User: What surface does this nanobody cover on the co-chaperone protein HscB homolog from Vibrio atlanticus?

Target: MNHFELFGLPLQFQLDGSLLSSQFRDLQRQFHPDKFAIASERDRLLAVQKAAQINDAYQVLKNPISRAEYLLVQHGEDIRGEQQTMQDPMFLMEQMELREELEDIADSSDPEDALFAFEGKVSKMYKQQLSAIQQELESEAWLEAADRVRKLKFIAKLKNEIELVEDRLIG

Starting nanobody: EVQLVESGGGLVQAGGSLRLFCAASGFTFSIYKMSWLRQAPGKRREWVALIDDDGTTKYADSVKDRFTISRDNAKNTVSLQMNSLKPEDTAIYFCARIRLSSTGPGEESIAYWGQGTQVTVSS

Folding the sequences together gives this model.
């Protein structure tokens, strides 16, 4: 039983987030270990294992990167382990330039406005990569989608770096 | 200094209406997402409504179609119009500034929130 089947969802990248959340809460209630307090030791153990399975599957599907990685594994492309590095020098150069720009924001004349504009630019890049991943997965372009997920992971790291800069501005 | 000051709370009869206000100061108000949260006695704080810098709004399912969040960037204020109030809406309501880096309302790293304003709905 794959993660999508666990939640009664079709095996595809696009999913209904509200349905996923609803199914997760229903399964959590159904298999919560406290509901097995007077059950046999075996049945309590199985309930703990099922609750862990439900939580793990939810975390994978709720995040677009791990969802895409999971779909790629289902179709023979496992990119979660040690990997071939990104082979797009222009993309890597762009990422380096963006990080340099971000490093300069905290010392700029108006760091709040600069960070707002930068976050907007990075979010647009993130959404564009997600849209491309959806199209590539739908057209069964597994290798192209895998490369795109690798790029999305770089952009996701950049979004995390934005958070760190914002923390410094908050103090 | 970042300040968020809520007002407009009070006692109201079930089915009634209240309008909450949040006065913001000490930051560039217009670039931040703003949110209302609430905390009922003995309960966890829960998200109620969010308004983006561009005016786009989102609501928790429990208040959708009854509550309206709005902002006035000229006055640095956020308001929450609450209609068709129910006893389960009884809570302290907090105005919050959402981090620029946050991607959504349901888990946000809230950088600042005010002291809150009490809303009590009698049956």

Advisor: The site in question is helical and largely acidic, with hydrophobic side chains at target L115, F116 and I170, though the starting nanobody cannot be placed reliably. All structures and outcomes here are computed predictions, untested by experiment. Numbering is sequential along each chain.

User: Would the L100R variant be expected to bind less well than the starting nanobody?

Advisor: No, about as poorly. With leucine or positively charged arginine at this CDR3 position, no convincing binding pose emerges.

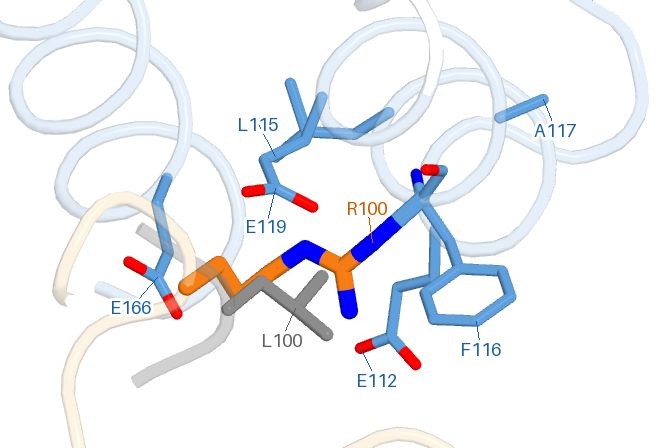
L100R near target L115, F116 and E166, with the old side chain gray, the new one orange and target residues blue. These views use one predicted model apiece and draw its polar contacts as dashes; the text follows the consensus of the predictions, so the two can differ.

User: Tell me if T103Q compromises predicted binding.

Advisor: No, it stays equally poor. Glutamine gives CDR3 a longer polar side chain, but the nanobody's placement remains uncertain.

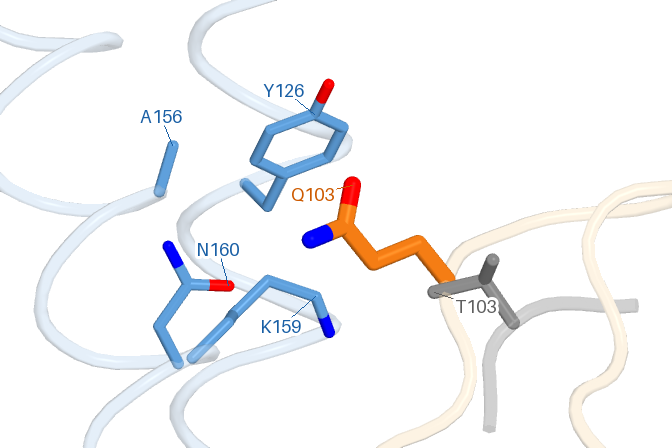
T103Q with target Y126, A156, K159 and N160.

User: Is S101R predicted to strengthen or weaken binding?

Advisor: Neither. A positive charge in CDR3 might seem suited to an acidic surface, yet it yields no dependable contacts.

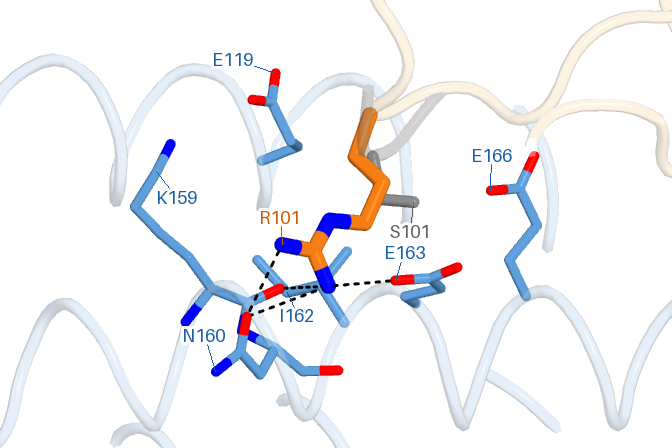
S101R with target residues including E119, E163 and E166.

User: Would S101K be expected to bind less well than the start?

Advisor: No, about as poorly. Lysine, like arginine, leaves the pose unresolved, so the starting sequence remains the best design so far.

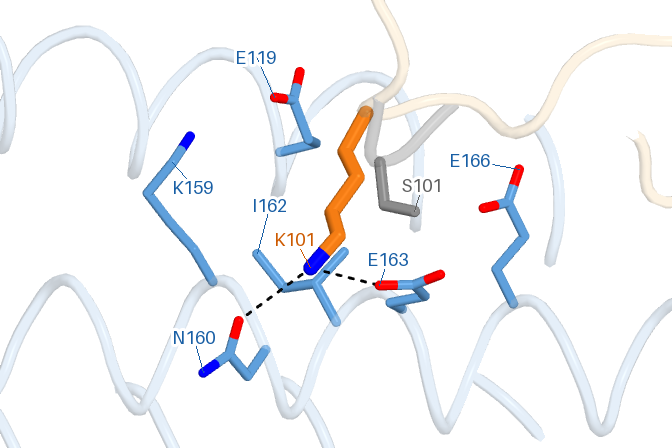
S101K with target residues including E119, K159 and E163.

User: Tell me if D53N compromises predicted binding.

Advisor: It doesn't; it greatly strengthens it, and the swap is kept. The nanobody now has a credible pose, with N53 in CDR2 resting against target F116. Asparagine is close to aspartate in shape but neutral, so it may relieve repulsion from the acidic surface.

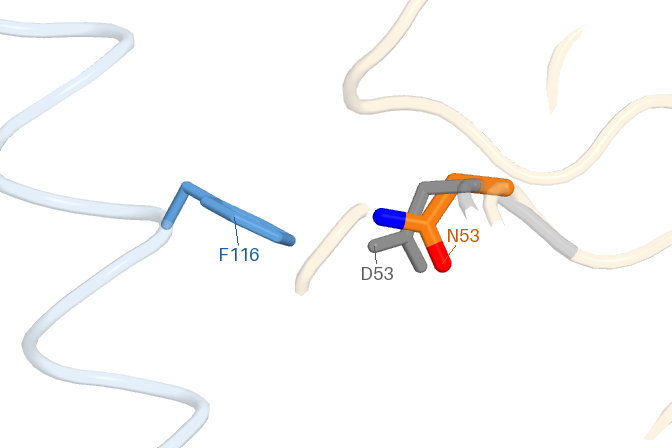
D53N with target F116.

User: On that background, is R97W predicted to strengthen or weaken binding?

Advisor: To weaken it sharply. R97 in CDR3 only grazes target E112 and I170, yet with tryptophan the pose becomes unreliable. Lost positive charge or added bulk could be responsible.

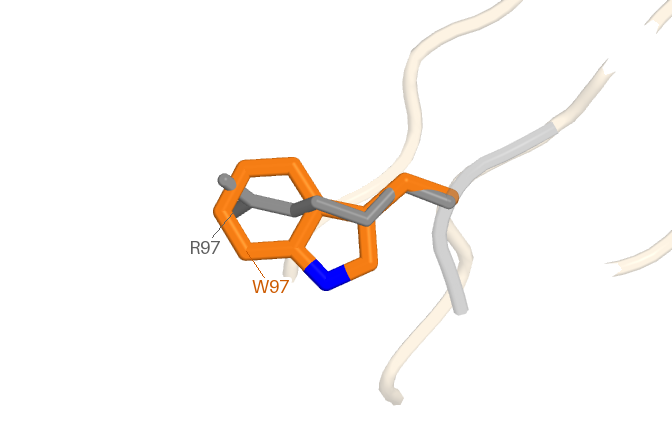
R97W, with the old binder laid onto the new pose and no target residue close enough to draw.

User: Would P105Y be expected to bind less well than the best design so far?

Advisor: No, slightly better, so it joins D53N. Neither proline nor tyrosine at this CDR3 position touches the target consistently, and the contacts leave the small gain unexplained.

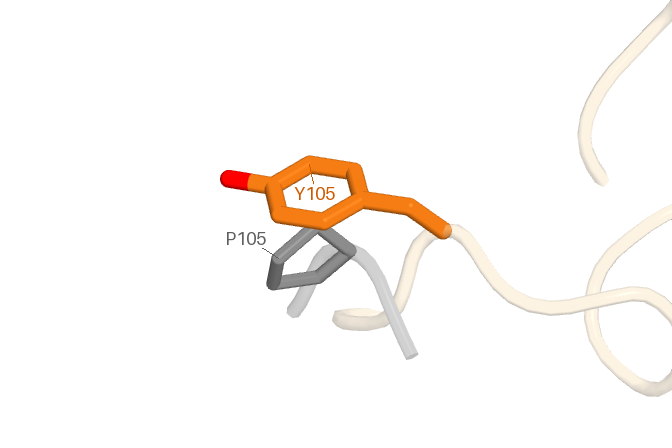
P105Y, with no target residue near enough to show.

User: Tell me if S109D compromises predicted binding.

Advisor: Yes, it does, so serine stays. Neither residue holds a contact with the target, but the interface shifts around this CDR3 swap. Binder R97 gains a salt bridge to target E166 and packing against I170, and binder R99 meets target E163. Meanwhile, binder Y32 loses its packing against target E112, and binder S101 loses both packing against target E163 and a backbone hydrogen bond to E166. The effect is probably indirect.

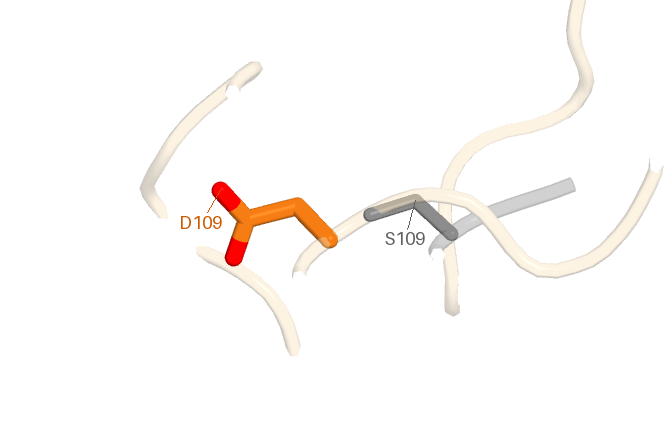
S109D, with no target residue within drawing range.

User: Is I31M predicted to strengthen or weaken binding?

Advisor: To strengthen it. Isoleucine in CDR1 lies against target E112 and F116; the longer, flexible methionine also reaches D113, perhaps fitting the surface better. Binder V2 and R97 pick up target I170, and R97 forms a salt bridge with target E166. Some packing is lost, between binder N53 and target F116 and between binder S101 and target I162 and E163. The best design so far is now I31M/D53N/P105Y.

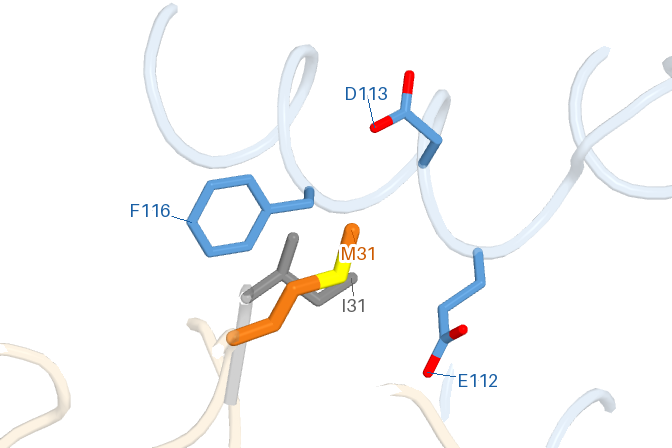
I31M with target E112, D113 and F116.

User: Would T103D be expected to bind less well than that design?

Advisor: No, about as well. Neither threonine nor aspartate makes lasting target contact from this part of CDR3, which may be why the charge is tolerated. The swap is not kept.

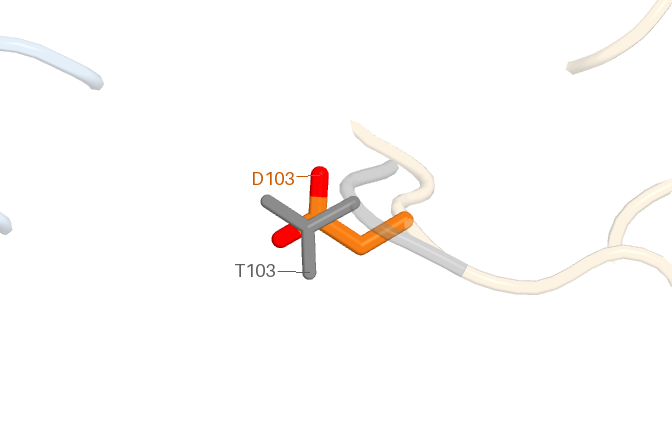
T103D, with no target residue close enough to appear.

User: Tell me if T28N compromises predicted binding.

Advisor: No, it is intact, though threonine stays. T28 in CDR1 makes a backbone hydrogen bond and a side-chain one with target E112. Asparagine retains only the backbone bond, suggesting the other is dispensable.

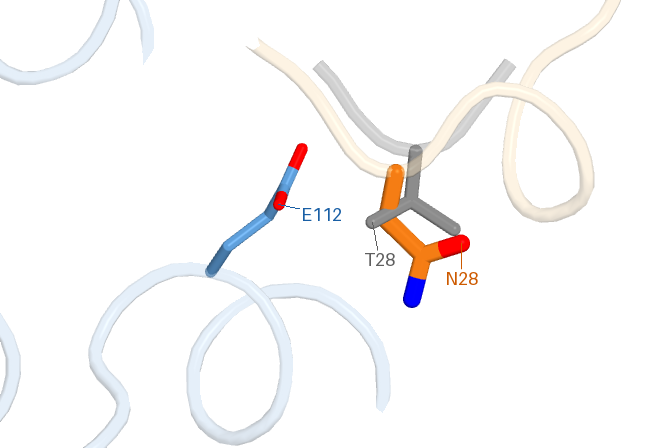
T28N with target E112.

User: Is L100F predicted to strengthen or weaken binding?

Advisor: To weaken it greatly. L100 in CDR3 nestles among target L115, F116, E119 and E166, with a backbone hydrogen bond to E166. With phenylalanine there is no trustworthy pose. Both are hydrophobic, so the larger, rigid ring may simply not fit.

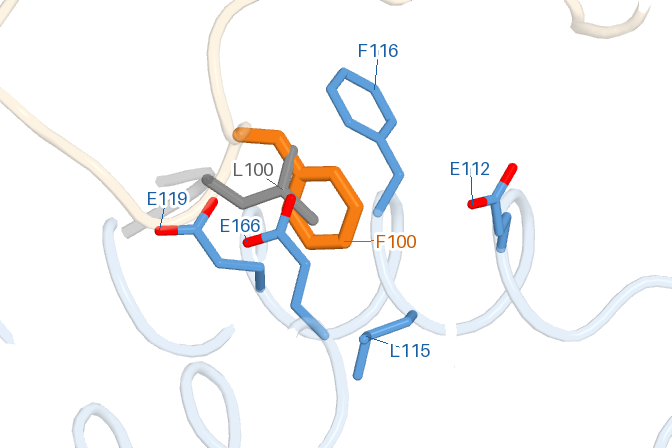
L100F with target residues including L115, F116, E119 and E166.

User: Would S109G be expected to bind less well than the best design so far?

Advisor: Yes, far less well. The position still has no stable target contact, but binder V2 leaves target I170, and binder S101 loses packing against target E119 and a hydrogen bond to E163. Since aspartate also fares worse in the earlier trial, serine may help maintain the shape of CDR3.

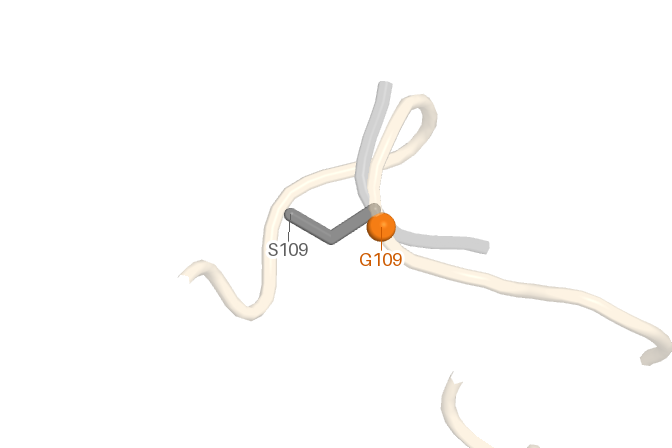
S109G, with no target residue near enough to draw.

User: Tell me if Y32R compromises predicted binding.

Advisor: Yes, severely. Y32 in CDR1 lies against target E112 and hydrogen-bonds to it. Arginine could in principle pair with that glutamate, but the nanobody can no longer be placed with confidence, suggesting the ring's fit matters more than charge.

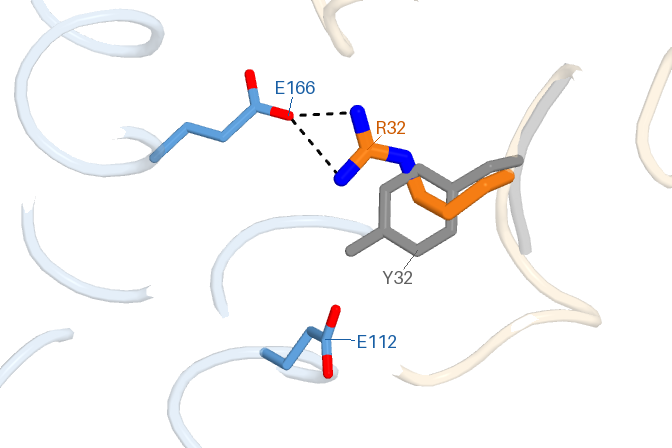
Y32R with target E112 and E166.

User: Is F27R predicted to strengthen or weaken binding?

Advisor: To weaken it greatly. F27 in CDR1 just brushes target E112, whereas arginine forms salt bridges with target D110 and D113. Binder T28 gains packing and R97 a salt bridge at target E112, and binder R99 meets target E166. However, T28's backbone hydrogen bond and binder M31's packing at target E112 disappear, as does binder V2's contact with target I170. Phenylalanine may brace CDR1 in a way the new charge pairs cannot replace.

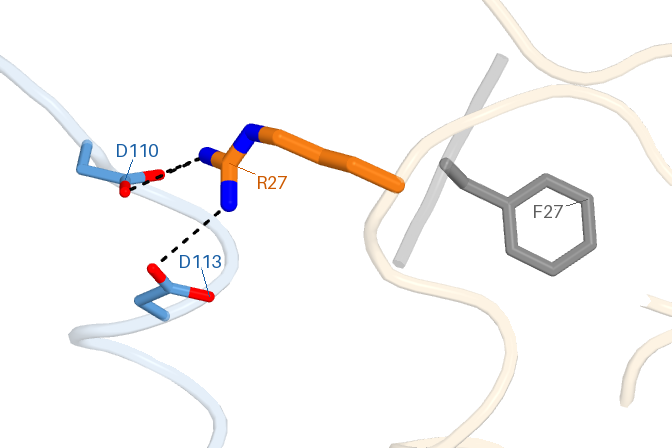
F27R with target D110 and D113, the old binder laid onto the new pose.

User: Which design is best overall?

Advisor: I31M/D53N/P105Y is predicted to bind far better than the start, with moderate confidence in its interface.

Its sequence is: EVQLVESGGGLVQAGGSLRLFCAASGFTFSMYKMSWLRQAPGKRREWVALIDNDGTTKYADSVKDRFTISRDNAKNTVSLQMNSLKPEDTAIYFCARIRLSSTGYGEESIAYWGQGTQVTVSS

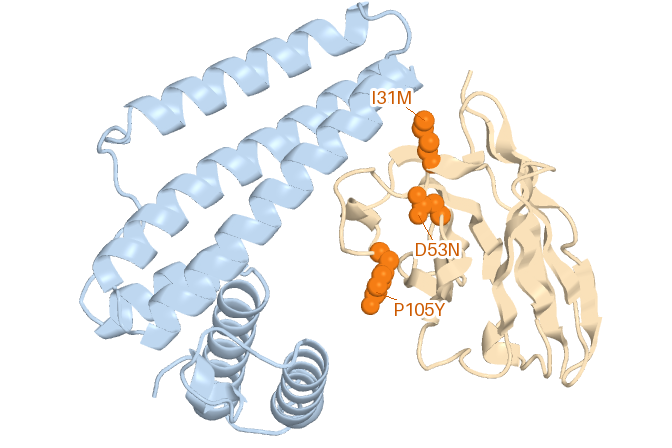
The whole final complex, with the target pale blue, the binder pale orange and the I31M/D53N/P105Y side chains as orange spheres.

User: What does this target want from a binder?

Advisor: In CDR3, the predictions favor leucine at 100 against target L115 and F116, arginines at 97 and 99 pairing with target E166 and D167, and a small polar serine at 101 hydrogen-bonding to target K159 and E163. In CDR1, they favor flexible methionine at 31, tyrosine at 32 and a backbone hydrogen bond from 28, all around target E112. Binder V2 and Y112 cover target I170.

They also favor neutral asparagine over aspartate at binder position 53 and, slightly, tyrosine at 105. They argue against bulky rings at 97 or 100, arginine in place of the aromatics at 27 or 32, and replacing S109, even though it makes no steady contact with the target.